Side-chain swaps in a nanobody against an HPt domain protein

The target was an HPt domain-containing protein from Candidatus Aminicenantes.

Target sequence: MAGKNSTPAPIDRKEALERIGGDAAFLQELLGIYDEDFHNKYDELGKAVEEKDFQVIREAGHYLKGASANLSLPALREAAWKMEQAGQNQDLKAAREALEALEREYRRLKDFLRESG

Starting nanobody, numbered sequentially along the chain: EVQLVESGGGLVQAGESLRLSCAASGSLESSKIVGWYRQPPGKQREGVAAINSSGNTDYAESVKGRFAISKANAKNTVYLQMNSLRPEDTAVYYCKVITDVFSYWGQGTQVTVSS

Folding the sequences together gives this model.
Amino acid sequence: MAGKNSTPAPIDRKEALERIGGDAAFLQELLGIYDEDFHNKYDELGKAVEEKDFQVIREAGHYLKGASANLSLPALREAAWKMEQAGQNQDLKAAREALEALEREYRRLKDFLRESG
Amino acid sequence: EVQLVESGGGLVQAGESLRLSCAASGSLESSKIVGWYRQPPGKQREGVAAINSSGNTDYAESVKGRFAISKANAKNTVYLQMNSLRPEDTAVYYCKVITDVFSYWGQGTQVTVSS
């Protein structure tokens, strides 16, 4: 089997645990709060992209960027930052690409957490 | 820089209630999470409850149905309502703002529940 290209983990778990005070079981509760934020903002972003509502794109992107940073989710933070920038620049193509990246990285996070416990 | 001040602790009998307050003196990002933690005697500090700026909450299993976290209308104060207190809830309670910069703990407030 060919060697696998390395990709960064969806969560920097060591940093996340340090940031939240070291309680691994409680980290799962905080990630549950993030799940609710992600679903709400992702749905809002989907509608905003269809409607070309760049203010909502920027604001929801900004929100997810902060929420992702709080729990040390680097790929989701980057995708959310790109969404914020797309809204700032009124760049619909960039917004669509960022929406796809958000969905992909969220799925990768969920798979990672399920596999690693 | 954000300073955190916990208050509302005390000595109560089992079955009684207490309300803890966490006041932040600085500006908070809209995406911040505020958590309550506790350290029982001789045990490690553990998470109790959390609330984000959207009002979404979650709880440690040991306190679900008894504790409620909420925010004040002023947005810079978070409460922990603790009902049906048990001796096992005896601990120093801390609040914490979870951010991408630094994690700060307050000095804590003692809650003692006598049987």

All structures and binding effects here were predicted from computer-built interfaces, not measured.

The first candidate was D100->P in the binder's CDR3, where D100 lay against target A69 and made a backbone hydrogen bond to target R19. The swap was predicted to be very harmful. The model found no reliable binding pose, possibly because proline restricts the backbone and lacks an amide hydrogen. The starting design remained the baseline.

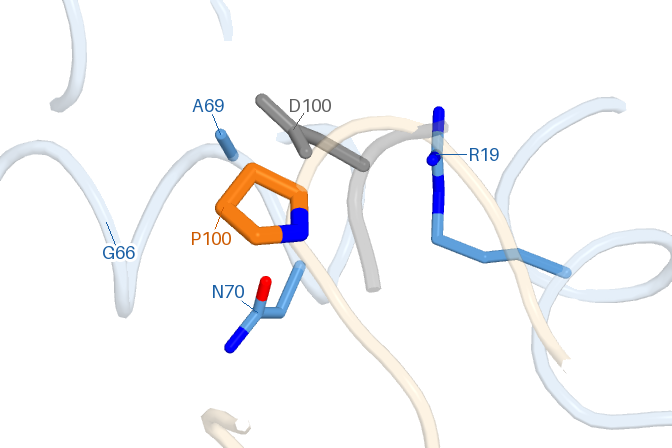
D100->P near target R19, G66, A69 and N70, overlaid on the earlier pose, with the old side chain gray, the new one orange and target residues blue. These views use one predicted model apiece and draw its polar contacts as dashes; a bond that most other predictions lack is treated as absent in the text.

Next came S53->R + T99->I. Binder S53 in CDR2 only grazed target Y63, while T99 in CDR3 hydrogen-bonded through its backbone to target R19. By the model, this candidate was far less likely to bind, and it could not be placed with confidence. Both swaps added bulk, and either might have been responsible.

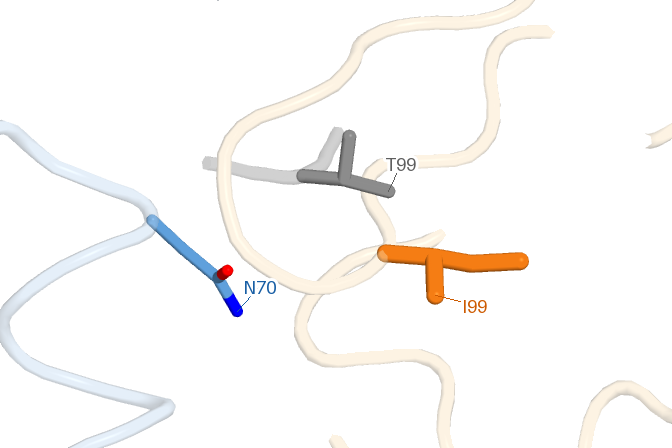
T99->I beside target N70, overlaid on the earlier pose.

S31->G + T99->D changed the same CDR3 threonine along with CDR1's S31, which rested on target Y63 and G66 and made a backbone hydrogen bond to target N70. Predicted binding fell sharply, again without a dependable pose. Glycine may have loosened CDR1, or aspartate may have suited CDR3 poorly.

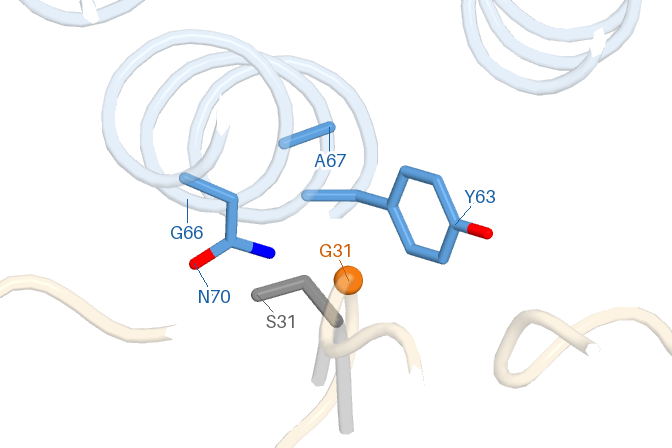
S31->G with target Y63, G66, A67 and N70.

S53->G removed the binder side chain that grazed target Y63. The swap was predicted to be harmless but no help, and was not kept. Glycine made no lasting contact. Elsewhere, binder E29, S30 and Y37 gained contacts with target H62, Y63 and I20 respectively, while binder A50 left target F26 and binder K96 left target I20. These shifts may have cancelled out.

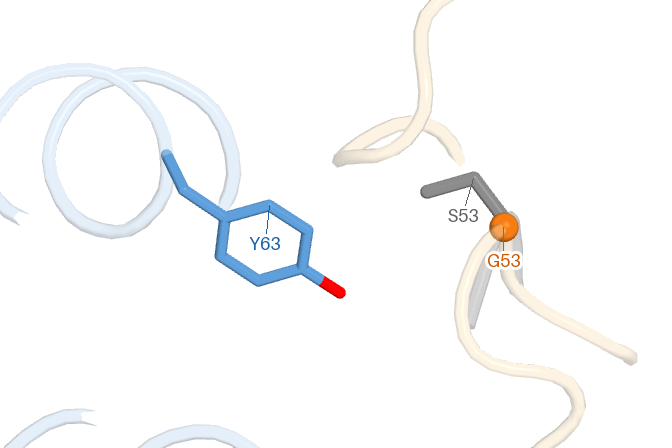
S53->G beside target Y63.

In N52->S + T99->G + D100->E, the old CDR2 asparagine lay against target I33 and hydrogen-bonded to target D37. Both CDR3 residues had backbone bonds to target R19, and D100 also touched target A69. The candidate was more likely to bind, by the model, and became the baseline. Binder S52 kept the bond to target D37, and G99 only brushed target R19 and N70. Binder E100 stayed on target A69 and formed a salt bridge with target R77. Glutamate's longer reach or glycine's flexibility may have helped, but no swap was tested alone.

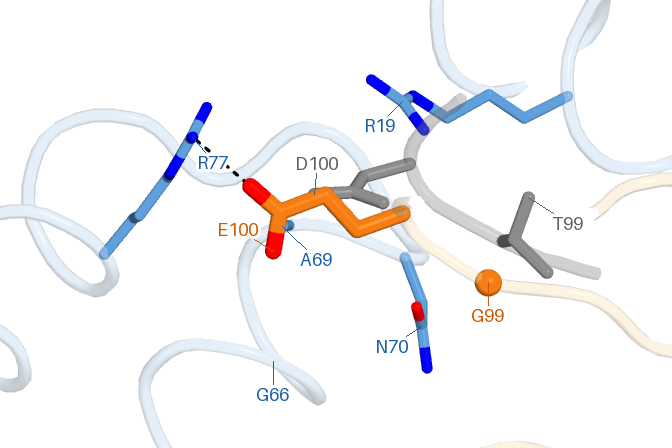
D100->E + T99->G with target R19, G66, A69, N70 and R77.

S31->F + I33->L altered CDR1, where S31 contacted target Y63, G66 and N70, and binder I33 lay just within reach of target L30 and N70. The model judged the pair very harmful. Binder L33 settled against target L30, but F31 held no stable contact, and binder S53 and I98 lost their links to target Y63 and L30 respectively. The phenyl ring was probably too large for a site against a helix glycine, though the leucine could have contributed.

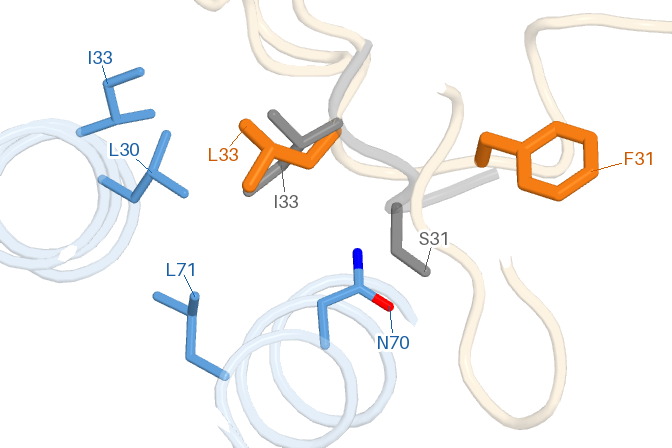
S31->F + I33->L with target L30, I33, N70 and L71, the old binder overlaid on the new pose.

The next candidate was S54->L + D58->Y + I98->T. In CDR2, S54 hydrogen-bonded to target Y63, and D58 sat against target I33 and the similarly charged target E29. In CDR3, I98 touched target I20 and L30. Binding was predicted to be much less likely. Binder L54 reached target D37, K41 and Y63, and Y58 covered target F26, E29 and I33, but T98 traded its hydrophobic partners for target N70. That loss, or tyrosine's bulk, may have outweighed the new contacts.

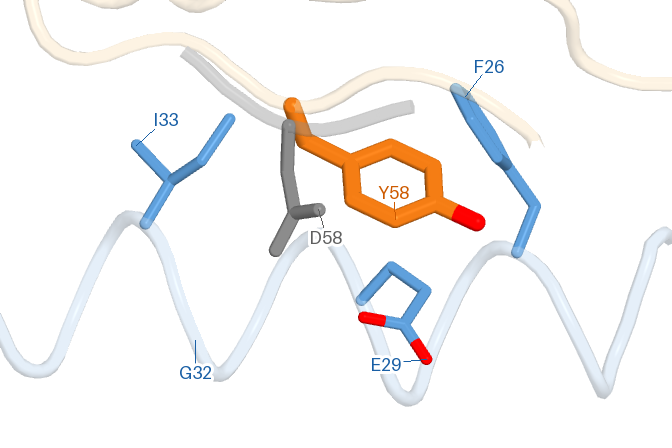
D58->Y with target F26, E29, G32 and I33.

N56->D + D58->S moved a negative charge along CDR2. Binder N56 had touched target E36 and hydrogen-bonded to target D37, while D58 had sat on target E29 and I33. The prediction hardly moved, and the baseline stood. Binder S58 hydrogen-bonded to target E29, which also gained a salt bridge from binder K64. However, D56 now faced the negative target D37, and binder S54 lost its bond to target Y63. One repulsion had apparently replaced another.

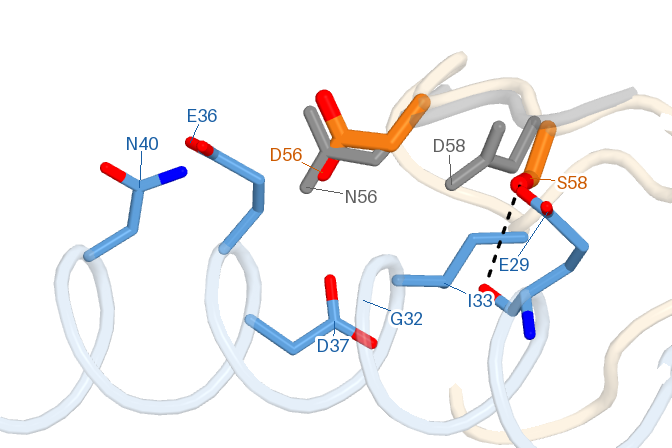
N56->D + D58->S with target E29, I33, E36 and D37.

S53->A removed a binder hydroxyl that, in this baseline, hydrogen-bonded to target Y63. It came out neutral in the model and was not adopted. Alanine rested against the same tyrosine, suggesting that the hydrogen bond was dispensable.

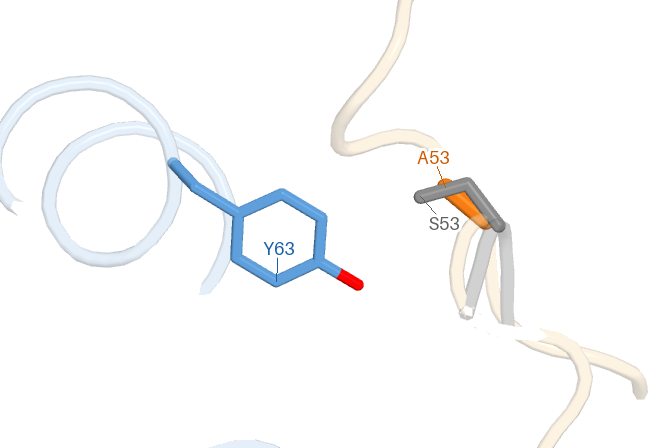
S53->A beside target Y63.

S54->L was then tried alone, replacing the neighbouring binder serine that also hydrogen-bonded to target Y63. It was predicted to be very helpful and entered the baseline. Leucine nestled among target D37, N40, K41 and Y63. An aromatic ring and the carbon stems of polar side chains can form a good seat for a hydrophobic group, which probably explained the gain. The earlier triple's loss therefore pointed to D58->Y, I98->T or the combination.

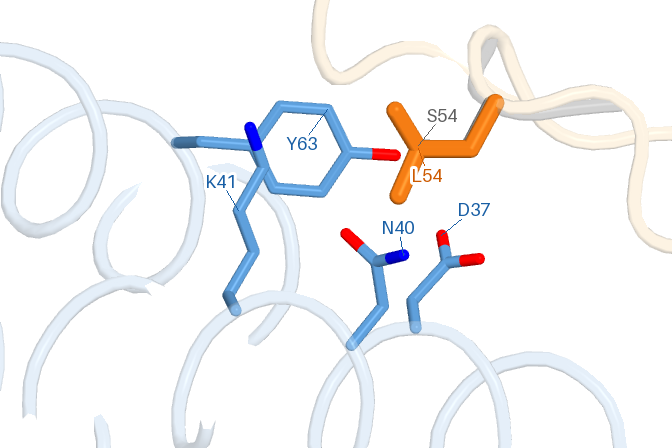
S54->L with target D37, N40, K41 and Y63.

S103->T changed a CDR3 residue that had no persistent target contact in the baseline. The candidate was about as likely to bind, by the model, and was set aside. Threonine found no partner either, and although binder I98 lost contact with target I20, that carried no evident cost.

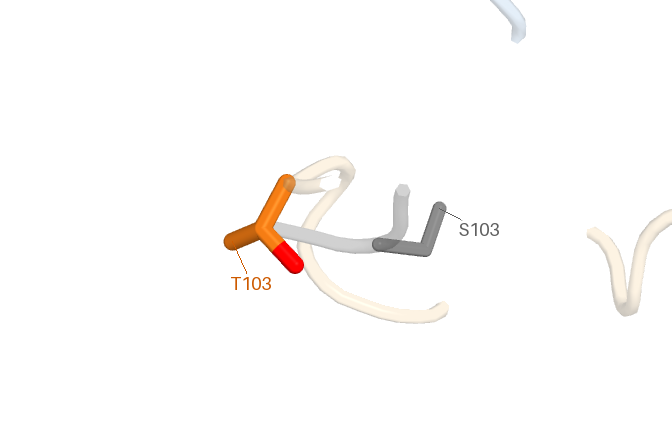
S103->T, with no target residue close enough to draw.

In S53->N + Y59->I + G99->D, binder S53 had hydrogen-bonded to target Y63, Y59 had skimmed target E29, and G99 had by now a backbone bond to target R19. Together the swaps were predicted to be harmful. Binder N53 only brushed the tyrosine, I59 stayed peripheral and D99 kept the backbone bond, while binder E100 gained a backbone bond to target N70 and regained its salt bridge with target R77. These contacts did not readily explain the decline.

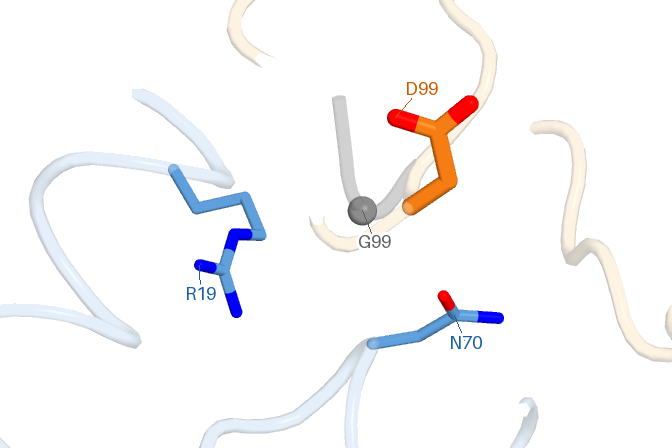
G99->D with target R19 and N70.

N56->R put a positive charge where the binder's asparagine touched target E36 and hydrogen-bonded to target D37. The model made this candidate less likely to bind. Arginine stayed against target E36 but lost the hydrogen bond and formed no salt bridge, and binder L54 slipped off target N40. Fit seemed to matter more here than complementary charge.

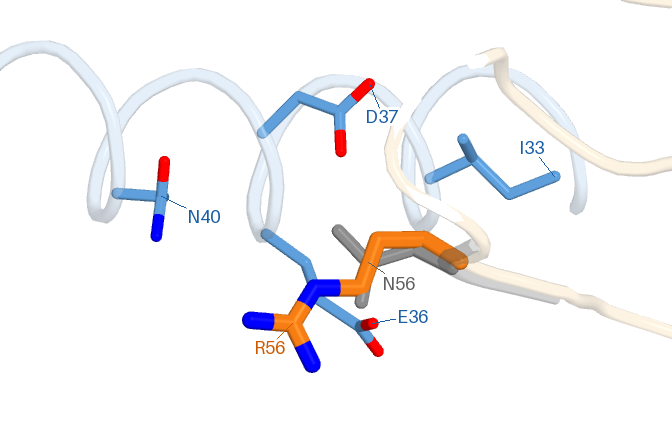
N56->R with target I33, E36, D37 and N40.

N56->K + D58->H replaced the binder residues facing target E36 and D37, and target E29 and I33, respectively. The predicted harm was large. Binder H58 hydrogen-bonded to target E29 and E36 and lay against target G32 and I33, while K56 touched target E36 without bonding to target D37. Lysine may have shared arginine's poor fit, and histidine may have crowded the helix despite its added contacts.

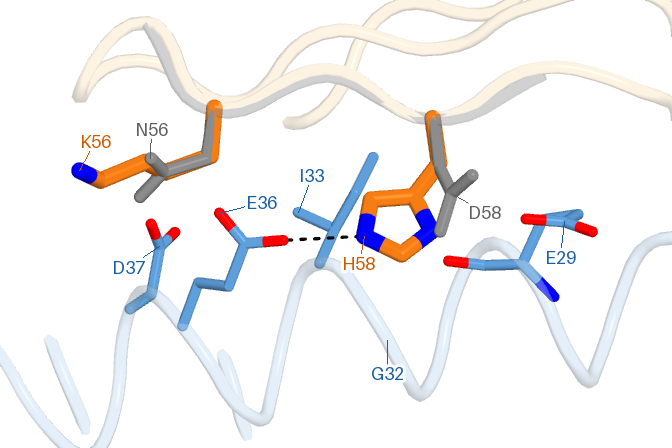
N56->K + D58->H with target E29, G32, I33, E36 and D37.

L54->M + N56->R + G99->Y changed the binder leucine seated among target D37, N40, K41 and Y63, the asparagine bonded to target D37, and the glycine bonded to target R19. By the model, binding became far less likely, and no trustworthy pose emerged. Arginine had already been unfavorable alone, and the other swaps probably added to the damage.

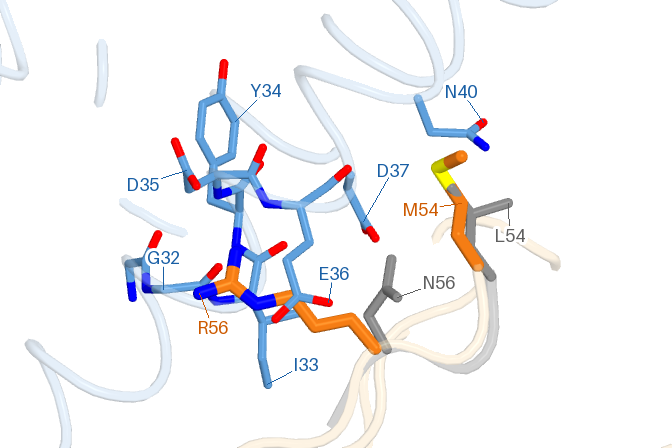
L54->M + N56->R near target I33, E36, D37 and N40, overlaid on the earlier pose.

In S30->E + D58->A, binder S30 in CDR1 had scarcely reached target Y63, and D58 still lay on target I33 and the negative target E29. The pair was predicted to be helpful and was carried into the baseline. Binder E30 leaned on target Y63, A58 kept both of aspartate's contacts, and framework K64 formed a salt bridge with target E29. That bridge had also appeared with serine at 58, so relief of charge repulsion was a plausible cause, though the share owed to E30 was unknown.

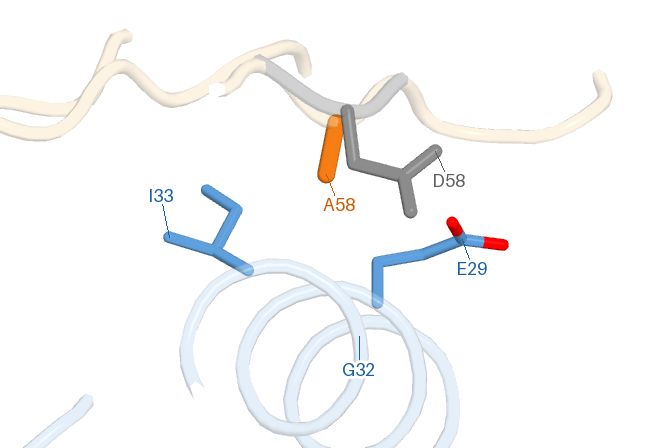
D58->A with target E29, G32 and I33.

E29->D shortened the binder's own E29, a CDR1 residue in faint contact with target H62. Predicted binding was essentially unchanged, so the baseline stayed. Aspartate lay against the histidine and hydrogen-bonded to it, but such a polar contact may gain little over contact with water.

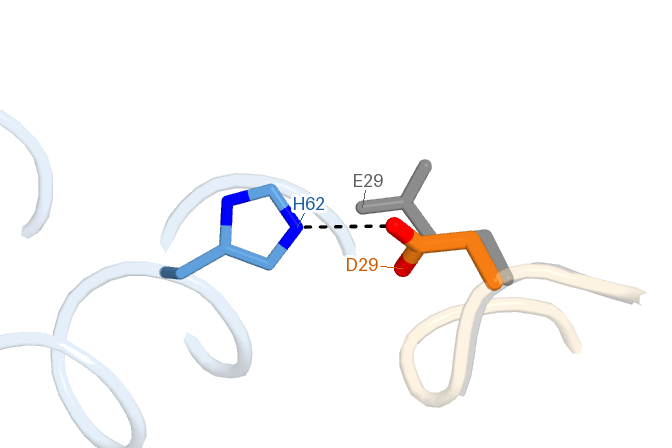
E29->D beside target H62.

S31->N + N56->I replaced the binder serine on target Y63, G66 and N70 and the asparagine on target E36 and D37. The model rated the pair harmful. Binder N31 preserved serine's contacts. Binder I56 touched target I33 and E36 but could not hydrogen-bond to target D37, and L54 again lost target N40. The resemblance to N56->R suggested position 56 as the cause, without isolating it.

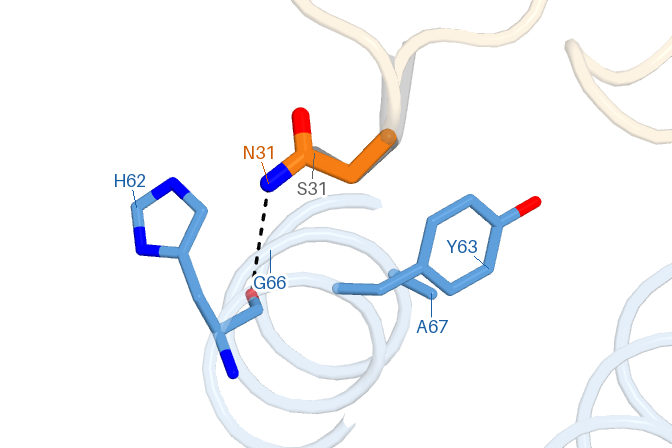
S31->N with target H62, Y63, G66 and A67.

The best design overall carried S30->E + N52->S + S54->L + D58->A + T99->G + D100->E. By the model it was far more likely to bind than the start, and its interface was predicted with confidence.

Final sequence: EVQLVESGGGLVQAGESLRLSCAASGSLEESKIVGWYRQPPGKQREGVAAISSLGNTAYAESVKGRFAISKANAKNTVYLQMNSLRPEDTAVYYCKVIGEVFSYWGQGTQVTVSS

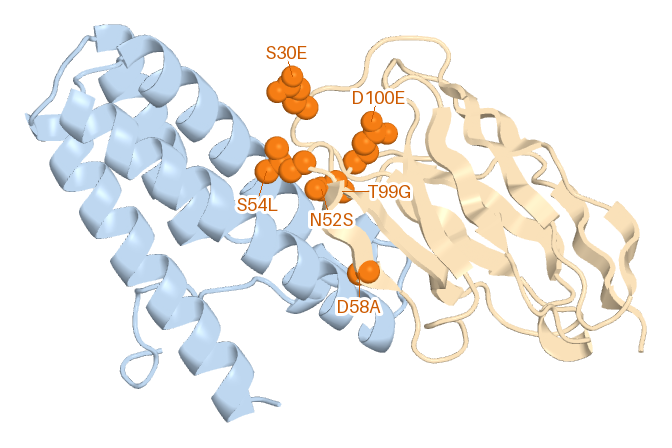
The whole final complex, with the target pale blue, the binder pale orange and side chains that differ from the start as orange spheres.

The predictions most clearly favored leucine at binder position 54, seated among target D37, N40, K41 and Y63. Nearby, they favored short polar residues, S52 and N56, bonded to target D37, and a small uncharged residue at 58, over target E29 and I33, with binder K64 pairing with that glutamate. The best design also kept a small S31 against target Y63 and G66, a hydrophobic I98 on target I20 and L30, and G99 with its backbone bonded to target R19. Apart from 54 and 56, these preferences rested on combined swaps.

Binder Y37, G47 and A50, never varied, completed the interface around target I20, D23 and F26, and E30 added contact with target Y63. The salt bridge from binder E100 was absent from the final interface, and modest changes at binder 29, 53 and 103 made little predicted difference.

The predictions argued against proline at binder 100 and arginine at 56. Less directly, they disfavored lysine or isoleucine at 56, rings at 31 or 58, threonine at 98, and isoleucine, aspartate or tyrosine at 99. Along this target's acidic helix, they favored close fit and less charge repulsion over added positive side chains.